Scientist: The target is a bacterial PEGA domain-containing protein: MSGSYLSTSNPYFNDRYSFNTTISNLNSNYLPYGYGNGSITVWTNCGTDGNIKVYLNGTYIGKLTKYFINGIPNCGELGTLSVNKPEGIYKIEAKGNEYSWSGNIKISRDRCLIQGLQK

The starting nanobody, numbered sequentially along its chain, is: QVQLQESGGGLVQAGGSLRLSCAASERTSRIGQVGWFRQGPGKEREFAAAIIWKSGKTYYADSVKGRFTISRDNDKNTVYLQMNSLKPDDTAVYYCAADIIADEDAVRNLDFYDYWGQGTQVTVSS

Predicted structure:
């Protein structure tokens, strides 16, 4: 219940998302990392560009088939793409039917980065 | 909104040949890659072959390499799977799959493909 809400500021993801990015950390029990890992939760507000394929460091990690228009989802929320990764800097890329997104992100140990793909 | 229609399935004796076709709708001329997947009785759907539309580069599962040939006809928005030297183990429903994004490293990944045909049955009798 007492969520350890670790709020982090992350450098903005591409120019369209840079200003009101809210980075919220998941409660520590959601991130079962004991090994220097963090997580990223990817979401989109774009419902008009088909499924969005997502890549970290050039590797396809999954796709978004849902979108959110009424606020930022929580880490691991249904409809997001959530993966665990070692802490570090990653290039994120995403591709829909017509739009694409790219940028660099930092995944921090024991924290969850919430990364939006907004148009 | 790619619509895919397979054809060419049927019953064939072992050692025989079939050619499957996968026609894409005319409204969806933007195709990045096309794959053929198959599902045998009691088995999971598995990769058979794929082609990257722009480059023409092809990929095959080890189980079909040398016997199956995937090709494309750009003018007809159609992909073909020529299946030679068919074996009873090739018996399956064959599905055409496509995506508008090309990714050579994801050609074998069923999750990557957003568009699927209804499937066509291939039955190889001994």
């Amino acid at each position: 219940m007492s969520g350890s809400y670790l709020s982090t500021s992350n450098p903005y993801f591409n120019d369209r998302y840079s200003f009101n990015t809210t980075i919220s950390n998941l409660n520590s029990n959601y991130l079962p990392y004991g090994y220097g890992n963090g997580s990223i939760t990817v979401w989109t507000n774009c419902g008009t560009d088909g499924n969005i394929k997502v890549y970290l460091n050039g590797t396809y990690i999954g796709k978004l088939t849902k979108y959110f228009i009424n606020g930022i989802p929580n880490c691991g929320e249904l409809g997001t793409l959530s993966v665990n990764k070692p802490e570090g800097i990653y290039k994120i890329e995403a591709k829909g039917n017509e739009y694409s997104w790219s940028g660099n992100i930092k995944i921090s140990r024991d924290r969850c980065l919430i990364q939006g793909l907004q148009k | 909104q790619v619509q895919l229609q397979e054809s060419g399935g049927g019953l064939v004796q072992a050692g025989g040949s079939l050619r499957l076709s996968c026609a894409a709708s005319e409204r969806t001329s933007r195709i990045g890659q096309v794959g053929w997947f198959r599902q045998g009785p009691g088995k999971e759907r598995e990769f058979a072959a794929a082609i990257i539309w722009k480059s023409g580069k092809t990929y095959y599962a080890d189980s079909v390499k040398g016997r199956f040939t995937i090709s494309r006809d750009n003018d007809k928005n159609t992909v073909y799977l020529q299946m030679n030297s068919l074996k009873p183990d090739d018996t399956a429903v064959y599905y055409c799959a496509a995506d508008i994004i090309a990714d050579e490293d994801a050609v074998r990944n069923l999750d990557f493909y957003d568009y699927w045909g209804q499937g066509t049955q291939v039955t190889v009798s001994s």

Every structure and outcome here is predicted, and none comes from measurement.

What does binder Ala102 to Leu do? The alanine sits in CDR3, with no lasting target contact.

Colleague: Computed binding is essentially unchanged. Leucine doesn't engage the target either, so its extra bulk probably goes unused. The starting design stays.

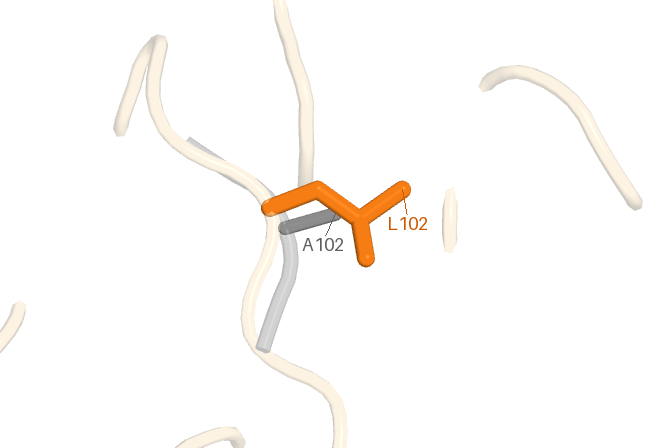
Binder Ala102 to Leu, with the old side chain gray and the new one orange; target residues, blue in close-ups, are too distant to appear. Only one of the repeated predictions is pictured each time, with dashes for its possible hydrogen bonds; only those that persist from model to model count as bonds in the text.

Scientist: And Phe112 to Asp? This CDR3 residue rests against target Lys53 and Tyr60, and its backbone hydrogen-bonds to that lysine.

Colleague: The calculation strongly disfavors it and cannot place the binder reliably. A small, charged group is probably a poor substitute for a ring lying against tyrosine and the hydrocarbon part of lysine.

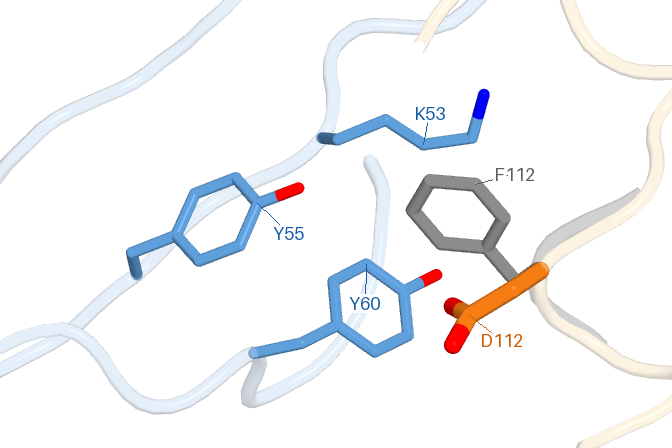
Binder Phe112 to Asp, laid onto the earlier pose, with target Lys53, Tyr55 and Tyr60.

Scientist: What about Gly32 to Ala, Ile100 to Leu and Asp111 to Gly? Gly32, in CDR1, has no stable contact. In CDR3, Ile100 touches target Asn97, while Asp111 hydrogen-bonds to target Tyr60 and, through its backbone, Lys63.

Colleague: Computed binding falls sharply, leaving no trustworthy arrangement. Glycine at 111 removes a carboxylate and may loosen the loop, though this mutant cannot separate the three changes.

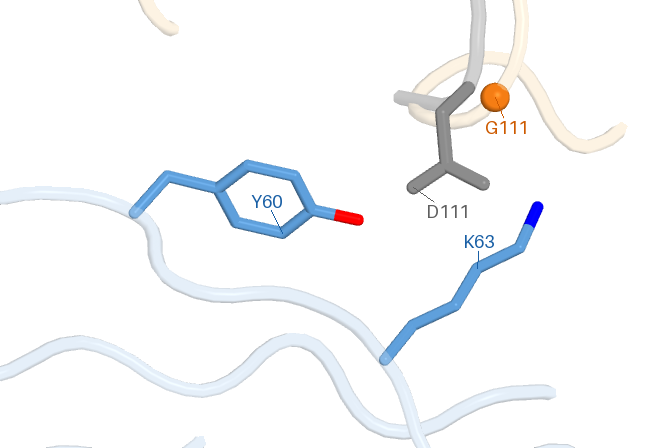
Binder Asp111 to Gly, with target Tyr60 and Lys63.

Scientist: Suppose CDR3 takes Ile100 to Phe, Asn109 to Thr and Asp114 to Ser? Ile100 meets target Asn97, and Asn109 grazes target Tyr60. Asp114 lies against and hydrogen-bonds to target Asn51, and forms salt bridges with target Lys53 and Lys63.

Colleague: That is predicted to destabilize the complex, and the binder's placement becomes uncertain. Losing the charge between two lysines is a plausible cause, but the other mutations may contribute.

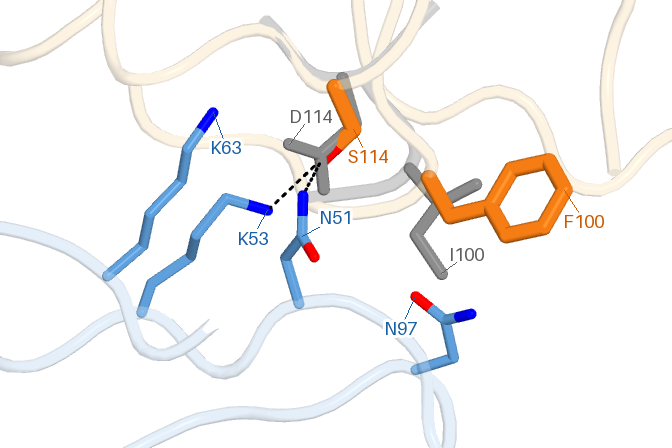
Binder Asp114 to Ser and Ile100 to Phe, with target Asn51, Lys53, Lys63 and Asn97.

Scientist: How about Ile100 to Leu, Ala102 to Leu and Asp111 to Glu? Ile100 contacts target Asn97, Ala102 has no partner, and Asp111 bonds to target Tyr60 and Lys63.

Colleague: Computed binding goes up, making this the best design so far, and all three mutations carry forward. Leu100 still meets Asn97, and Leu102 stays free. Glu111 keeps the hydrogen bonds and also leans against target Lys63. Its longer reach might help, but the gain belongs to the set.

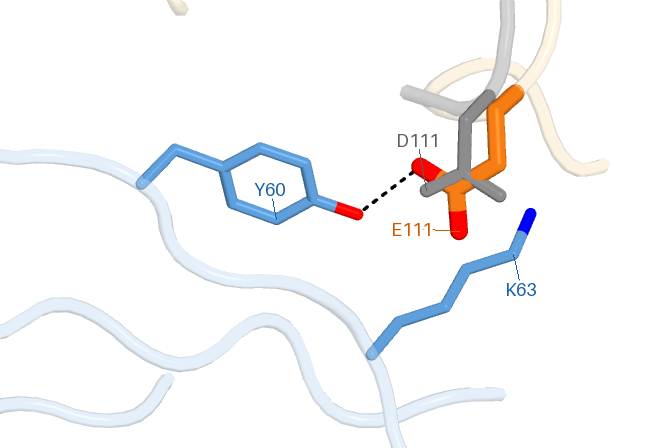
Binder Asp111 to Glu, with target Tyr60 and Lys63.

Scientist: From there, what of Asp99 to Glu, Leu100 back to Ile and Phe112 to Ile? Asp99, in CDR3, forms a salt bridge with target Lys53. Leu100 touches target Asn97, and Phe112 engages target Lys53 and Tyr60.

Colleague: This mutant is heavily disfavored by the calculation, with no dependable structure. Branched isoleucine may fit poorly where a flat ring lay, or the longer acid may misalign the salt bridge.

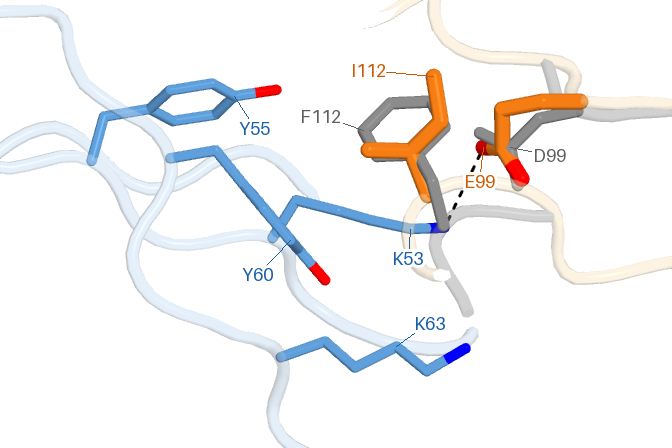
Binder Phe112 to Ile and Asp99 to Glu, with target Lys53, Tyr55, Tyr60 and Lys63.

Scientist: And Thr28 to Ser with Tyr113 to Phe? Thr28, in CDR1, makes no consistent contact, and Tyr113, in CDR3, only brushes target Lys63.

Colleague: The pair is predicted to stabilize the complex, so both join the best design so far. Ser28 remains uninvolved and Phe113 still only brushes the lysine, so the contacts don't explain the gain.

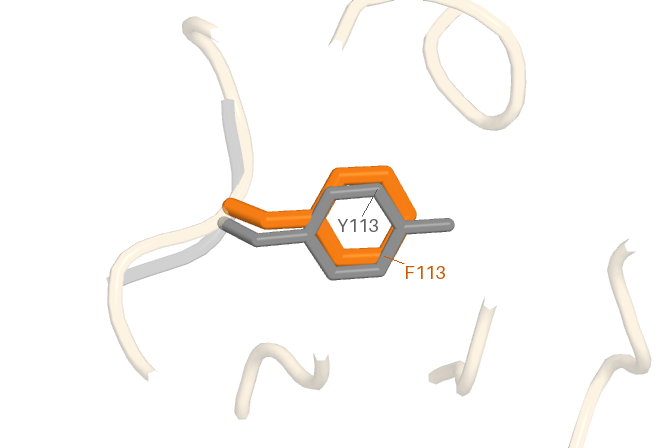
Binder Tyr113 to Phe, with no target residue near enough to draw.

Scientist: What happens with Arg108 to Gly and Glu111 to Gly? Arg108, in CDR3, has no regular target partner. Glu111 bonds to target Tyr60 and Lys63 and rests on the latter.

Colleague: Computed binding drops steeply, and the binding geometry is unresolved. Two glycines could make the loop too flexible, and the acid at 111 is gone again.

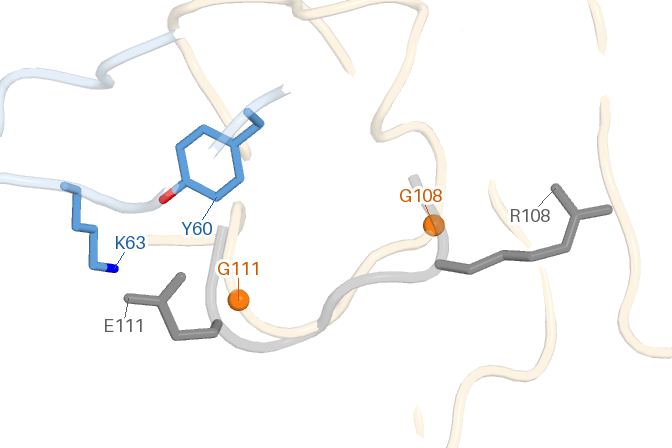
Binder Glu111 to Gly and Arg108 to Gly, laid onto the earlier pose, with target Tyr60 and Lys63.

Scientist: What if that unengaged position changes alone, Arg108 to Glu?

Colleague: The calculation is about indifferent, so arginine stays. Glutamate finds no partner either. Tolerating a charge reversal suggests that losing arginine's charge was not the previous mutant's problem.

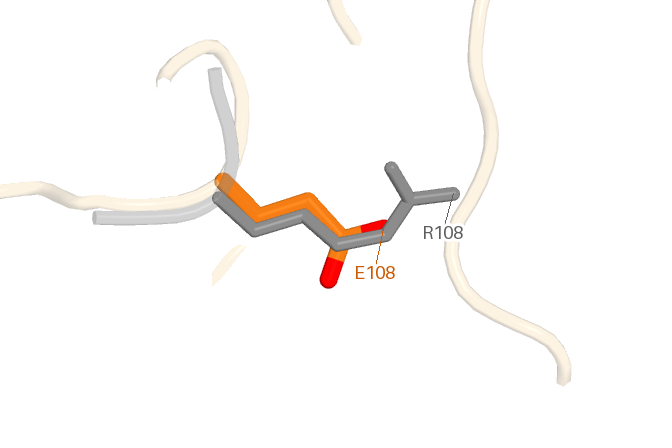
Binder Arg108 to Glu, with no target residue close enough to show.

Scientist: And Glu111 to Ser alone, where glutamate contacts target Tyr60 and Lys63?

Colleague: It is predicted to destabilize the complex greatly. Serine keeps the backbone bond to Lys63 but loses the packing there and the bond to Tyr60. Either those contacts or the negative charge near the lysine could matter.

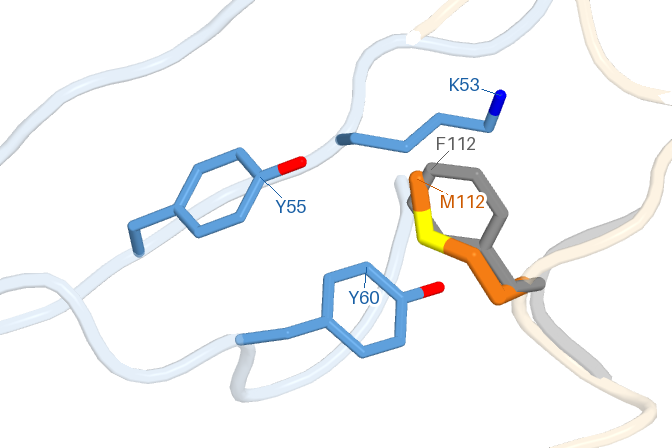
Binder Phe112 to Met, with target Lys53, Tyr55 and Tyr60.



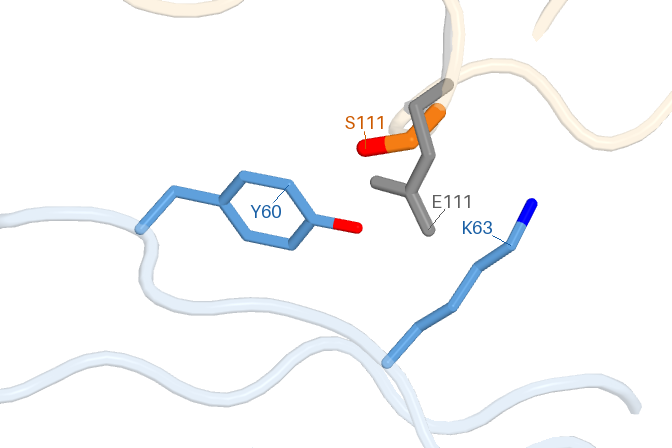
Binder Glu111 to Ser, with target Tyr60 and Lys63.

Scientist: Just before that serine mutant comes Phe112 to Met, replacing the ring that rests on target Lys53 and Tyr60. How does it compare with the same best design so far?

Colleague: Computed binding goes far down, and no reliable placement emerges. Methionine is hydrophobic but flexible, so the ring's shape probably matters.

Scientist: What about Ala106 to Gln? That CDR3 alanine makes no lasting contact.

Colleague: The calculation favors it, and it enters the best design so far. Gln106 now lies against target Tyr60, so the longer side chain probably adds contact surface that alanine cannot reach.

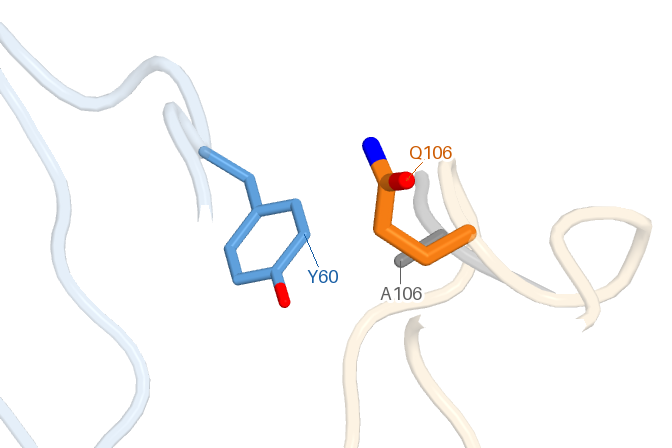
Binder Ala106 to Gln, with target Tyr60.

Scientist: How do Ile101 to Lys, Phe113 back to Tyr and Asp114 to Glu fare? Ile101, in CDR3, rests on target Lys53 and Lys95. Phe113 grazes target Lys63, and Asp114 engages target Asn51, Lys53 and Lys63.

Colleague: Computed binding declines sharply. Lys101 keeps the packing and adds a hydrogen bond to the backbone of target Gly96, Glu114 keeps its partners and also presses on Lys53, and Tyr113 has no stable contact. Elsewhere, binder Leu100 and Asp103 lose their packing against target Asn97 and Tyr55, respectively. A positive charge among lysines, or the longer acid, may shift the loop.

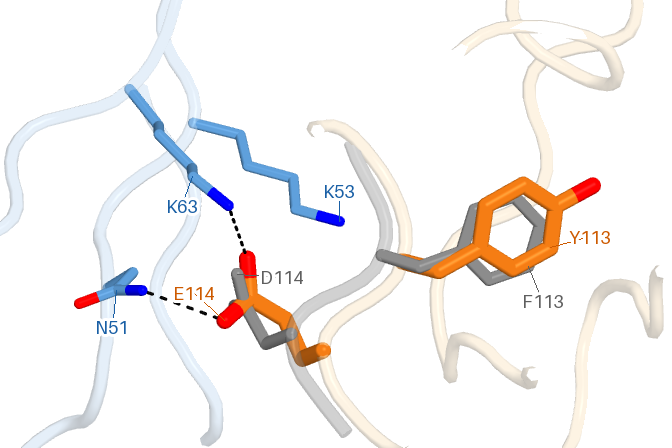
Binder Asp114 to Glu and Phe113 to Tyr, with target Asn51, Lys53 and Lys63.

Scientist: And Gln106 to Leu with Phe112 to Trp? Both old residues touch target Tyr60, and Phe112 also engages target Lys53.

Colleague: The calculation strongly disfavors the pair. Both positions keep their contacts, and Trp112 also reaches target Tyr55, while binder Asp103 loses its packing there. The larger ring may crowd it aside.

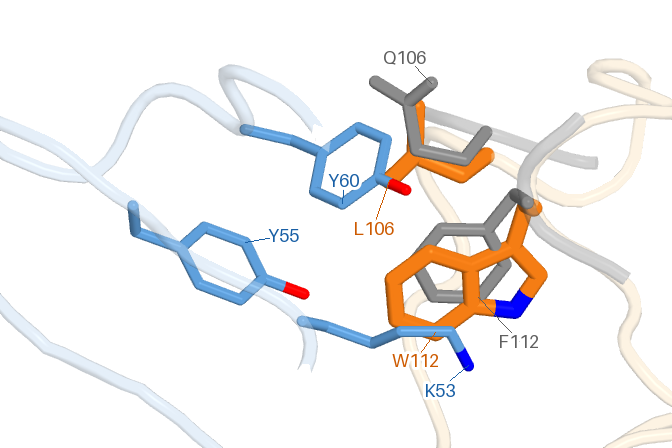
Binder Phe112 to Trp and Gln106 to Leu, with target Lys53, Tyr55 and Tyr60.

Scientist: What does Gln106 to Leu do alone, beside target Tyr60?

Colleague: Computed binding goes down, though less than for the pair, suggesting tryptophan carries its own cost. Leucine still touches Tyr60, so the contacts don't explain the loss. Perhaps a polar amide suits this spot better.

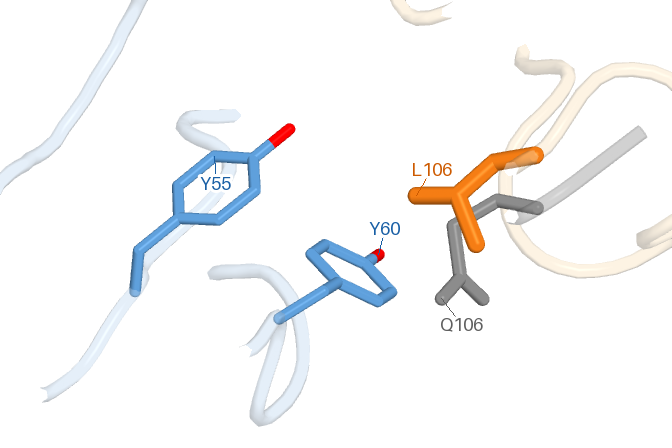
Binder Gln106 to Leu, with target Tyr55 and Tyr60.

Scientist: What about Asp103 to Thr? This CDR3 aspartate hydrogen-bonds to target Tyr55 and sits against it.

Colleague: A large destabilization is predicted, with the binder's position left uncertain. Neutral, branched threonine probably cannot reproduce the carboxylate's bond to the tyrosine.

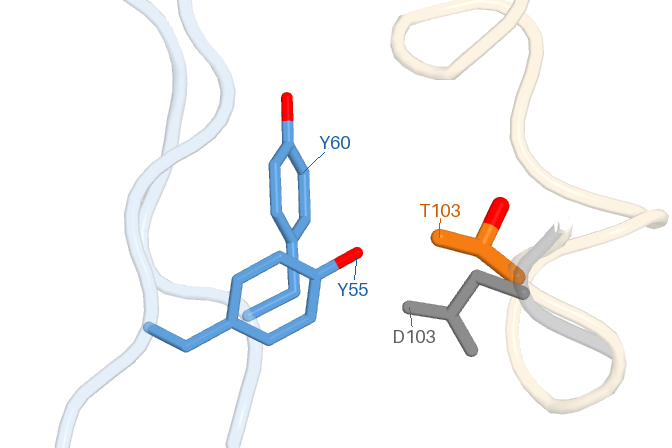
Binder Asp103 to Thr, laid onto the earlier pose, with target Tyr55 and Tyr60.

Scientist: And Glu111 back to Asp? The glutamate now rests against and bonds to both target Tyr60 and Lys63.

Colleague: Computed binding holds about level, and glutamate stays. Aspartate retains only the backbone bond to Lys63, just as serine does, yet avoids serine's penalty. That points to charge mattering more than the side-chain contacts, and cautions against crediting the earlier triple mutant's gain to Glu111.

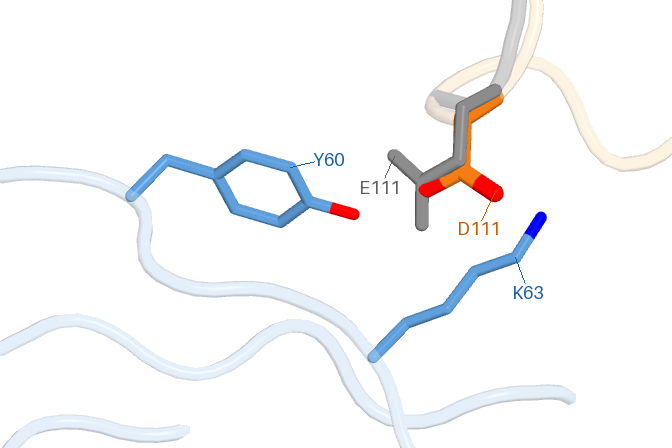
Binder Glu111 to Asp, with the old binder laid onto the new pose, beside target Tyr60 and Lys63.

Scientist: What of Phe112 to Leu with Tyr115 to Trp? Phe112 lies on target Lys53 and Tyr60, and Tyr115, also in CDR3, hydrogen-bonds to target Asn97.

Colleague: This mutant is strongly disfavored by the calculation. Leu112 keeps the backbone bond to Lys53 and the Tyr60 contact, but no longer packs against the lysine. Trp115 only skims Asn97. Either loss could be responsible.

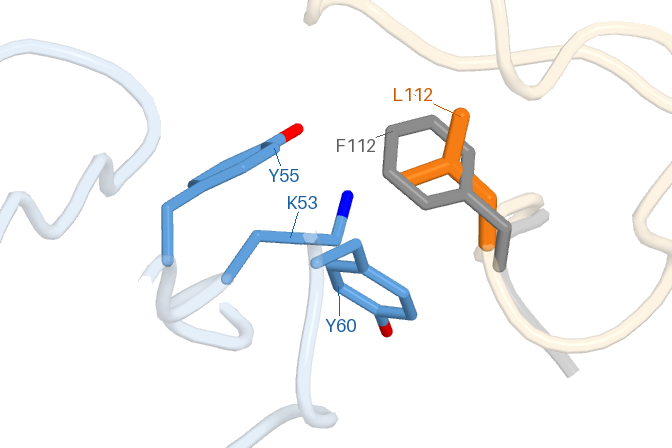
Binder Phe112 to Leu, with target Lys53, Tyr55 and Tyr60.

Scientist: Which design is best overall?

Colleague: The one carrying Thr28 to Ser, Ile100 to Leu, Ala102 to Leu, Ala106 to Gln, Asp111 to Glu and Tyr113 to Phe: QVQLQESGGGLVQAGGSLRLSCAASERSSRIGQVGWFRQGPGKEREFAAAIIWKSGKTYYADSVKGRFTISRDNDKNTVYLQMNSLKPDDTAVYYCAADLILDEDQVRNLEFFDYWGQGTQVTVSS

Its computed binding is far better than the starting design's, and its interface is predicted with moderate confidence.

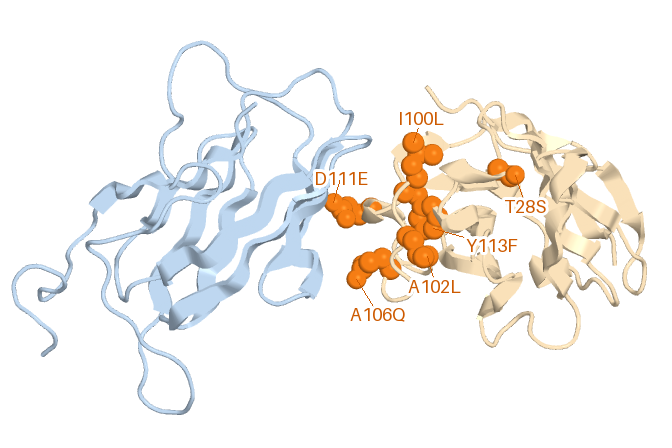
The whole final complex, with the target pale blue, the binder pale orange and side chains that differ from the start as orange spheres.

Scientist: So what does this target want from a binder?

Colleague: The predictions favor an acidic CDR3 against the lysines and tyrosines of the target's strands. Binder Asp99 and Asp114 pair with target Lys53, Asp114 also with Lys63, and binder Asp103 bonds to target Tyr55. Either acid serves at 111.

At 112 they favor phenylalanine against target Lys53 and Tyr60, since every mutant replacing it fares much worse. At 106, glutamine is preferred over alanine or leucine. Binder Ile101 covers target Lys53 and Lys95, while binder Leu100 and Tyr115 meet target Asn97, though none of those three is changed alone.

They disfavor mutants that remove the acid at 103, 111 or 114, put glycine at 111, or place lysine at 101, although several of those warnings rest on combined mutations.